The starting design is a 118-residue nanobody modelled against an RNA helicase from Pseudomonadota, or possibly one domain of it. All structures and effects on binding described here are computed estimates, and none has been tested by experiment.

Starting nanobody: EVQLVESGGGLVQPGGSLTLSCAASGSGITFVNMAWYRQAPGKKRELVAGILLGGYAYYMDSVKGRFTISRDNAKNSVYLQMNSLRAEDTAVYYCAAIAASNPTKAYWGQGTLVTVSS

Target: MNELDTVVDWMLIRLNQDTCLYQDDVIDYLIKANLEHLTAENAEGNQVLRDKVLAVFKQKTLDDVVWVQRGLYWRFRVLEDEPSRMARW

Numbering runs sequentially along each chain and follows no antibody scheme. The binder's CDR2 loop lies across the target's helical residues D9, L12, I13, N16, K60 and T61 and reaches its loop residue D64. CDR1 and CDR3 meet over target F76, on a strand, and CDR3 continues to target V78 and L79. From the framework, binder Y37 and L47 touch target N16, while binder K64 forms a salt bridge with target D9. Each trial makes replacements in the binder and is compared with the baseline, the best design so far.

Trial 1 makes L52Y in CDR2, where the leucine rests against target L12, T61 and D64. Predicted affinity decreases sharply. The complex cannot be modelled with confidence, so the new contacts are unknown, though the ring may be too large for this site.

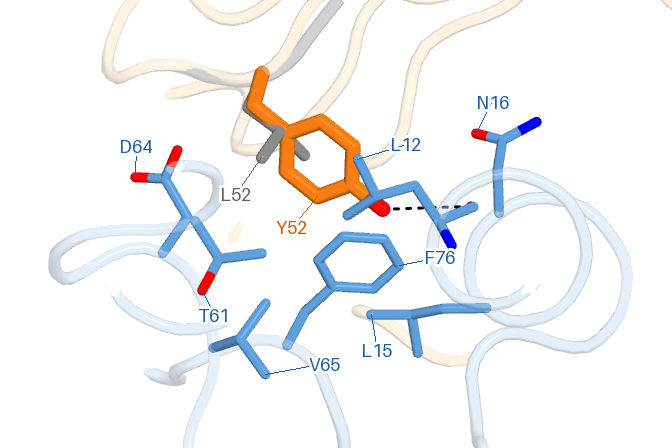
L52Y is shown near target L12, T61, D64 and F76, with the old side chain in gray, the new one in orange and target residues in blue. The close-ups each come from a single predicted structure, whose polar contacts are dashed; the text follows the consensus of the predictions, so the two can differ.

Trial 2 replaces the same leucine with a polar residue of similar size, L52N. The modelled interaction gets much weaker. The asparagine hydrogen-bonds to the backbone of target K60, but binder V32 and G54 lose their contacts with target D64. A hydrogen bond apparently cannot make up for leucine's nonpolar fit.

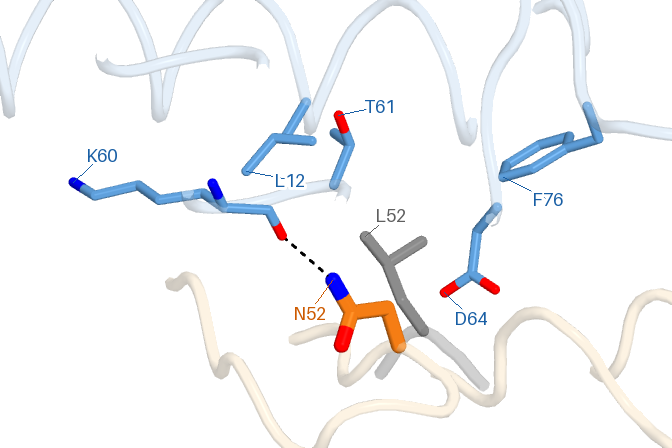
L52N is shown with target L12, K60, T61 and D64.

Trial 3 combines L53V+Y58F in CDR2. Binder L53 only grazes target D64, whereas binder Y58 lies on target L12, I13 and N16 and hydrogen-bonds to N16. The pair is predicted to weaken binding. The valine stays peripheral, and the phenylalanine keeps the packing without the hydrogen bond. Binder N33 gains a bond to target N16, but binder V32 and L52 lose some packing. The missing hydroxyl is a plausible cause, although the two replacements are not separated.

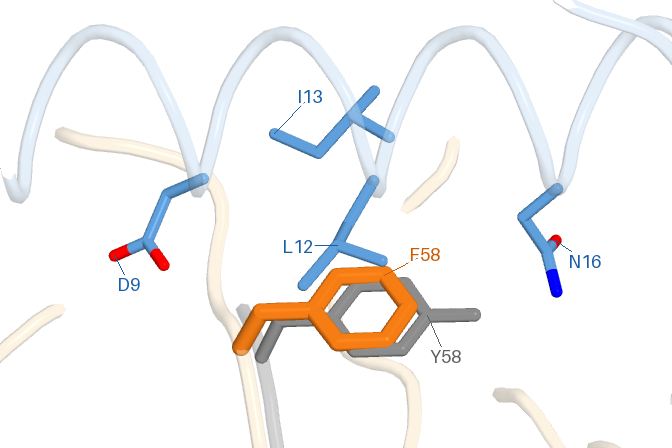
Y58F is shown with target D9, L12, I13 and N16.

Trial 4, Y58R, exchanges that tyrosine on the target helix for a flexible, charged residue. Predicted affinity decreases greatly, and no reliable binding arrangement emerges. Target L12 and I13 probably suit an aromatic ring better than a charge that needs water around it.

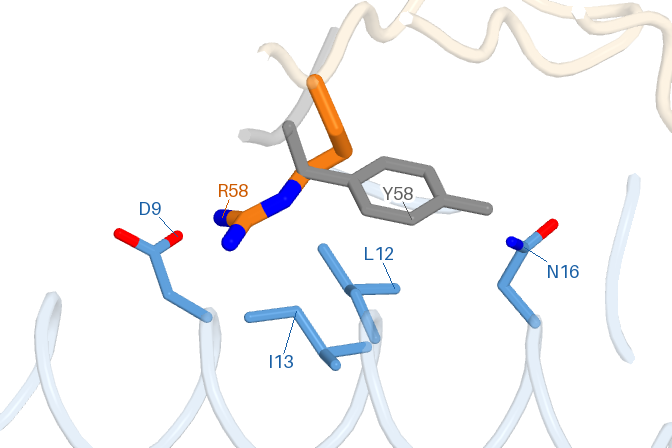
Y58R is shown beside target D9, L12, I13 and N16.

Trial 5 makes G54N in CDR2, where glycine offers only a backbone hydrogen bond to target D64. The modelled interaction gets stronger, and G54N enters the baseline. The asparagine keeps that bond, adds hydrogen bonds to target D64 and the backbone of target K60 and T61, and rests against target L62 and D64. Its amide can both donate and accept hydrogen bonds, which likely suits this polar site. The gain comes even though binder V32 and L52 lose contact with target D64, and the salt bridge to target D9 disappears.

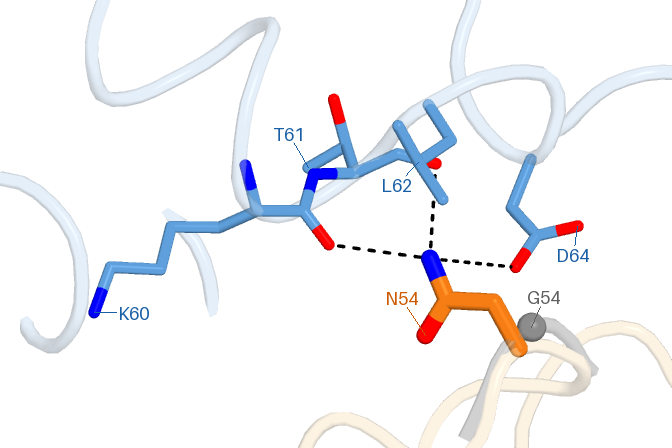
G54N is shown with target K60, T61, L62 and D64.

Trial 6 pairs L52R+I98V. Binder L52 now touches target L12, T61 and F76, and binder I98, in CDR3, also touches F76. The pair is predicted to weaken binding severely and yields no dependable structure. Burying a charge at position 52 would fit the earlier losses there, but shortening I98 may contribute.

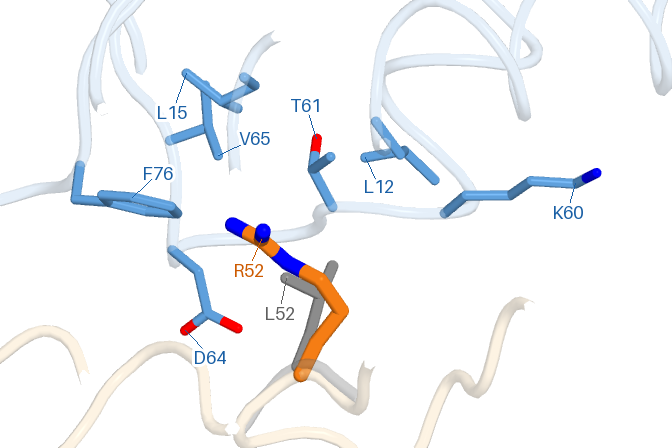
L52R is shown among target L12, T61, D64 and F76.

Trial 7 makes T104K in CDR3, where the threonine only brushes target T19. Predicted affinity is essentially unchanged, and the baseline stays. The lysine is just as marginal, which suggests that this position contributes little. The salt bridge between binder K64 and target D9 returns without evident benefit.

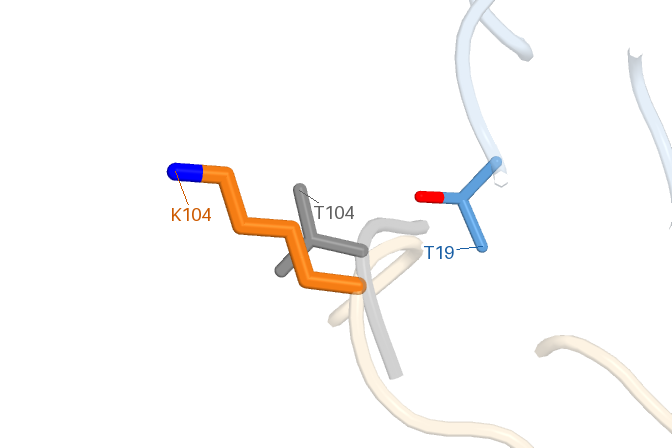
T104K is shown beside target T19.

Trial 8 enlarges two CDR1 residues with V32F+A35H. The valine sits against target F76, and the alanine scarcely reaches target N16. The modelled interaction gets far weaker, with no trustworthy placement of the binder. Crowding is a reasonable guess, and either replacement could be responsible.

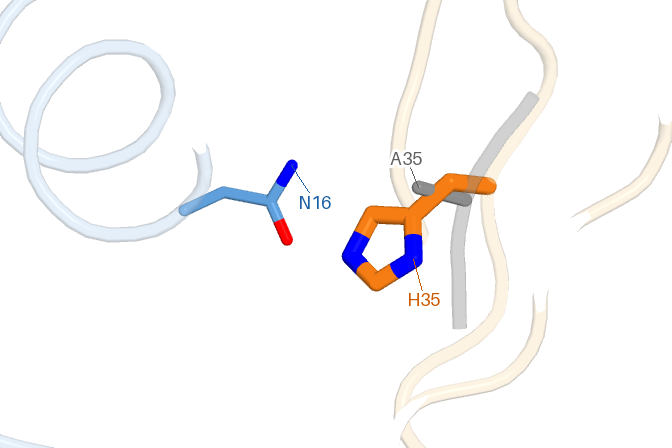
A35H is shown beside target N16.

Trial 9 makes N33L in CDR1, where the asparagine leans on target F76. Predicted binding stays about the same, so the replacement is not kept. The leucine touches both F76 and target N16. Binder L47 gains contact with target I13 while binder L52 loses target L12, and these shifts may cancel.

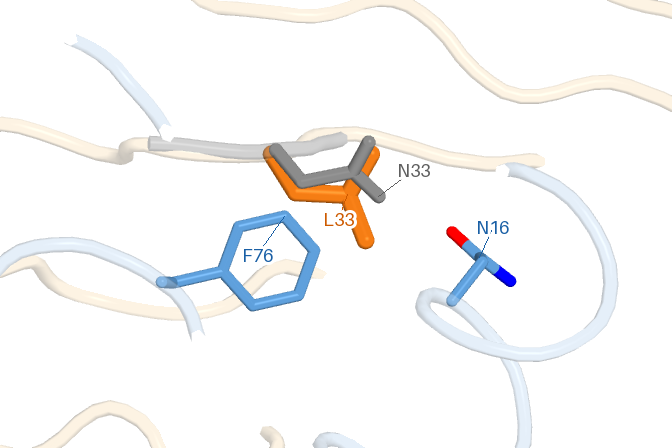
N33L is shown with target N16 and F76.

Trial 10 makes Y56R in CDR2. The tyrosine hydrogen-bonds to target D9 and lies against target L12 and K60. Predicted affinity decreases. The arginine still touches K60 and bonds to the backbone of target Q59, but it leaves D9 and L12. Those losses seem to outweigh a new backbone bond from binder A57 to target K60 and the restored salt bridge of binder K64. Placing arginine near an aspartate does not ensure that they pair.

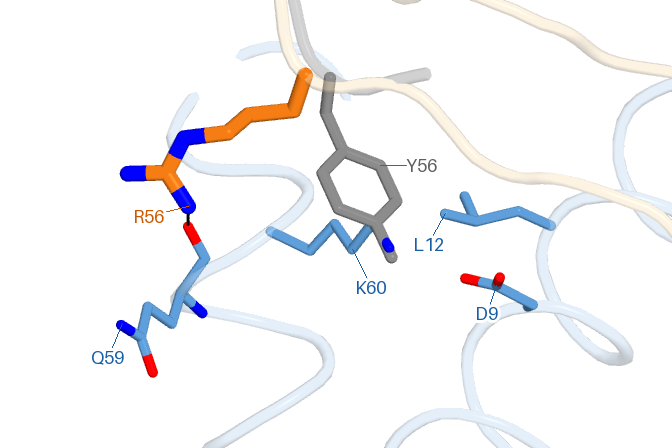
Y56R is shown with target D9, L12, Q59 and K60.

Trial 11, N54D, replaces the amide that bonds to target K60, T61 and D64 with a carboxylate of nearly the same shape. The modelled interaction gets much weaker. The packing and the binder's backbone bond survive, but the side-chain hydrogen bonds vanish and a negative charge sits beside target D64. Repulsion and the lack of a donor probably both matter.

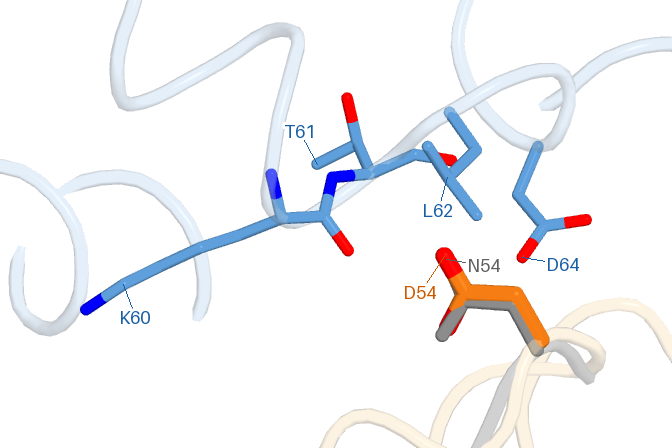
N54D is shown with target K60, T61, L62 and D64.

Trial 12 combines N33K+P103F. Both original residues touch target F76, and the proline, in CDR3, also meets target V78. There is a large decrease in predicted affinity, and the structure is too uncertain to read. Lysine may be poorly tolerated beside the nonpolar F76, but its effect cannot be separated from that of P103F.

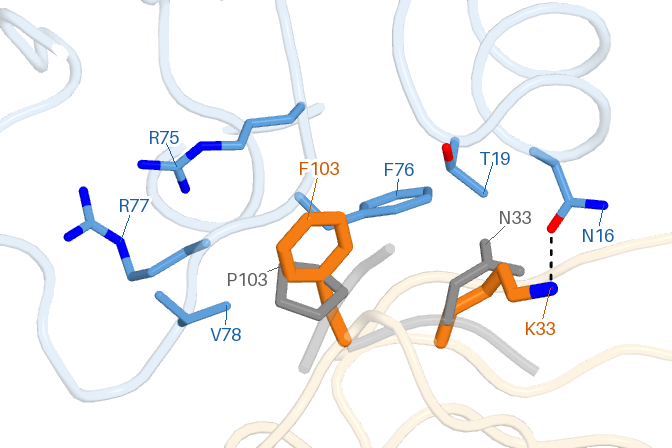
N33K and P103F are shown with target N16, T19, R75, F76 and V78.

Trial 13, N54E, puts a longer, acidic side chain in place of the asparagine bonded to target K60, T61 and D64. It is predicted to weaken binding greatly. The glutamate loses the side-chain hydrogen bonds and lies near both D63 and D64 of the target. Extra reach apparently offers no escape from the repulsion inferred for aspartate.

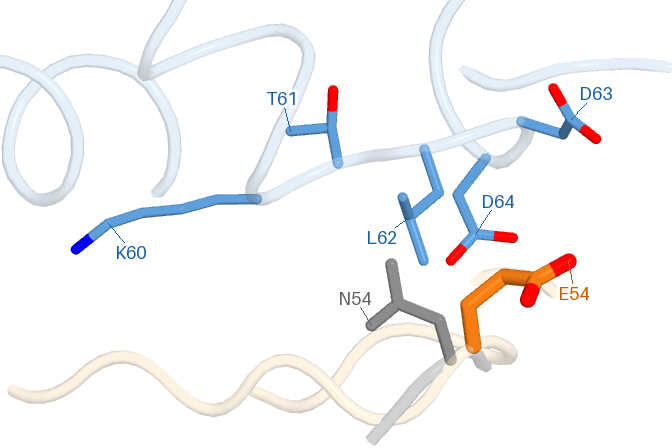
N54E is shown with target K60, T61, L62, D63 and D64.

Trial 14 makes P103W alone, replacing the proline that touches target F76 and V78. Predicted affinity increases, and P103W joins G54N in the baseline. The tryptophan spreads across target T19, C20, R75 and V78. Elsewhere, binder V32 and L52 regain target D64, and binder L47 reaches target I13. The broad indole ring probably helps by covering surface that proline cannot reach.

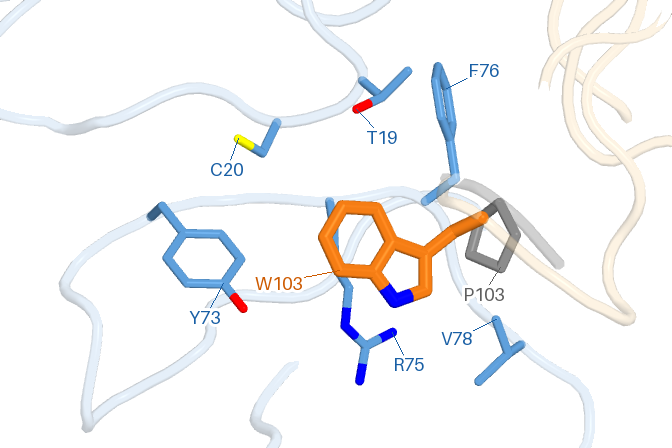
P103W is shown with target T19, C20, R75, F76 and V78.

Trial 15 tests Y58F+W103Y. Binder Y58 rests on target D9, L12 and I13 and bonds to target N16, while the tryptophan covers the patch just described. The modelled interaction gets weaker. The phenylalanine again packs without a hydrogen bond, and the new tyrosine hardly reaches target V78. Either loss could explain the result, and gains elsewhere, including a backbone bond between binder S101 and target L79, do not appear to compensate.

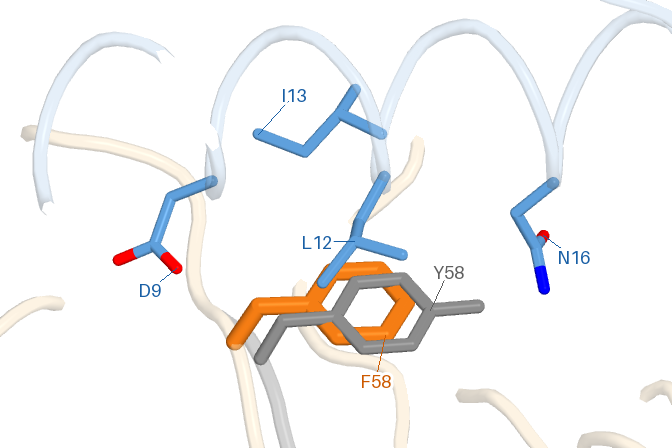
Y58F is shown against target D9, L12, I13 and N16.

Trial 16 makes Y56L, replacing a tyrosine that now hydrogen-bonds to target D9 and K60 and lies against target L12 and K60. This is predicted to weaken binding. Of those contacts, the leucine retains only the packing against K60. Together with Y56R, this suggests that the site favors a ring and a hydroxyl in one side chain.

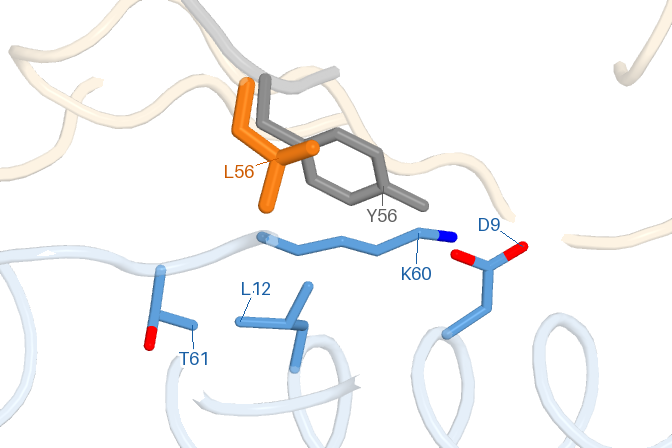
Y56L is shown with target D9, L12, K60 and T61.

Trial 17 combines N33W+W103Y. The asparagine touches target F76, and the tryptophan spans target T19, C20, R75 and V78. Predicted affinity decreases steeply. Binder W33 contacts F76 and hydrogen-bonds to target N16, while binder Y103 keeps R75 and V78 but gives up T19 and C20. Binder V32 and L52 also lose contacts. Reduced coverage at 103, extra bulk at 33, or both may be responsible.

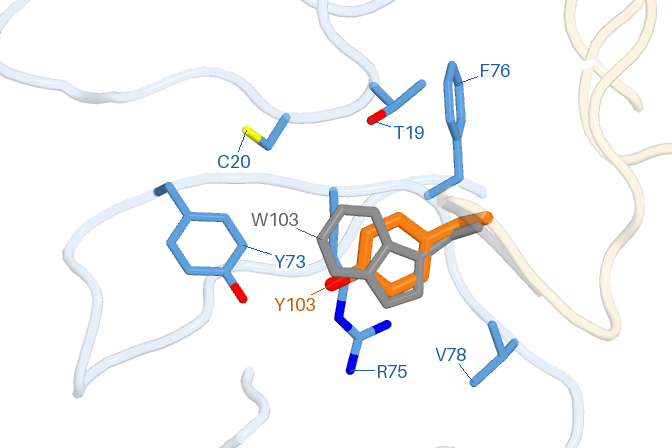
W103Y is shown with target T19, C20, R75 and V78.

Trial 18, N54L, puts a nonpolar side chain where the amide bonds to target K60, T61 and D64. The modelled interaction gets weaker. The leucine rests against target L62, D63 and D64 and keeps its backbone bond, but its side chain cannot form hydrogen bonds. The loss is milder than with either acid, which suggests that removing the amide has a cost and that negative charge adds to it.

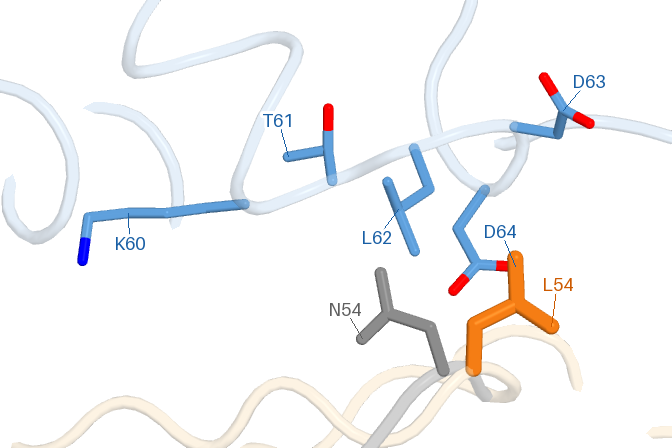
N54L is shown with target K60, T61, L62, D63 and D64.

Trial 19 makes A100M+A106R in CDR3. Binder A100 touches target L79 and shares a backbone hydrogen bond with it, while binder A106 has no persistent target contact. The pair is predicted to strengthen binding, and both replacements are kept. The methionine preserves the backbone bond and extends over target R77, V78 and L79. The arginine hydrogen-bonds to the backbone of target N16 and Q17. Both longer side chains plausibly help by reaching new partners, but neither is tested alone.

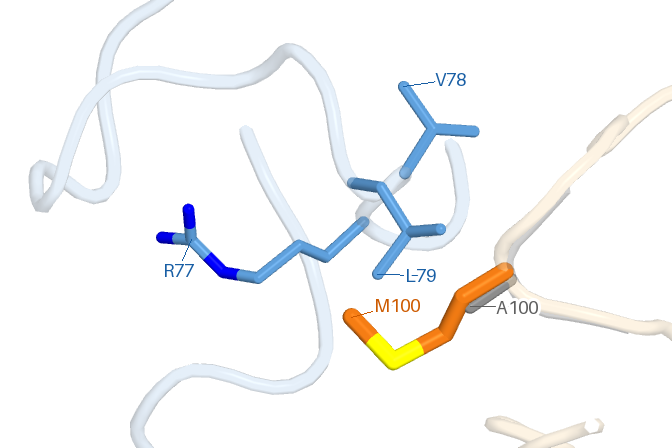
A100M is shown with target R77, V78 and L79.

The best design overall carries G54N+A100M+P103W+A106R. Its predicted binding is much stronger than that of the starting design, and its interface is modelled with confidence.

Final nanobody: EVQLVESGGGLVQPGGSLTLSCAASGSGITFVNMAWYRQAPGKKRELVAGILLNGYAYYMDSVKGRFTISRDNAKNSVYLQMNSLRAEDTAVYYCAAIAMSNWTKRYWGQGTLVTVSS

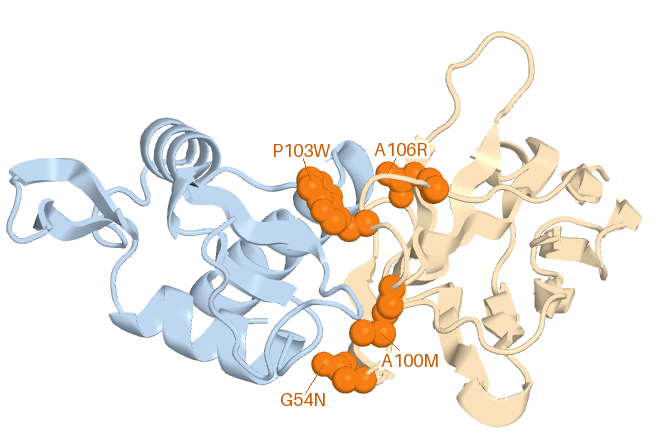
The whole final complex is shown with the target in pale blue, the binder in pale orange and the side chains that differ from the start as orange spheres.

The predictions favor a binder whose CDR2 closely matches the target's helices and the adjoining acidic loop. Binder position 52 does best with leucine, a medium-sized nonpolar residue, against target L12, T61 and F76. Position 54 favors a neutral amide that can bond to target D64 and the nearby backbone. Positions 56 and 58 favor tyrosines, which cover the surface around target L12 while hydrogen-bonding to target D9, K60 and N16, although the hydroxyl at 58 is never tested in isolation.

In CDR3, the predictions favor a broad tryptophan at 103 and, as a pair, methionine at 100 along the target loop and arginine at 106 reaching the helix backbone. Binder V32, N33 and I98 surround target F76, with leucine tolerated at 33, while position 104 appears to matter little. The models argue against negative charge at 54, a bulky or polar residue at 52, and removal of the ring at 56 or 58. Added bulk or charge in CDR1 and a smaller ring at 103 also look unfavorable, though that evidence comes only from combined replacements.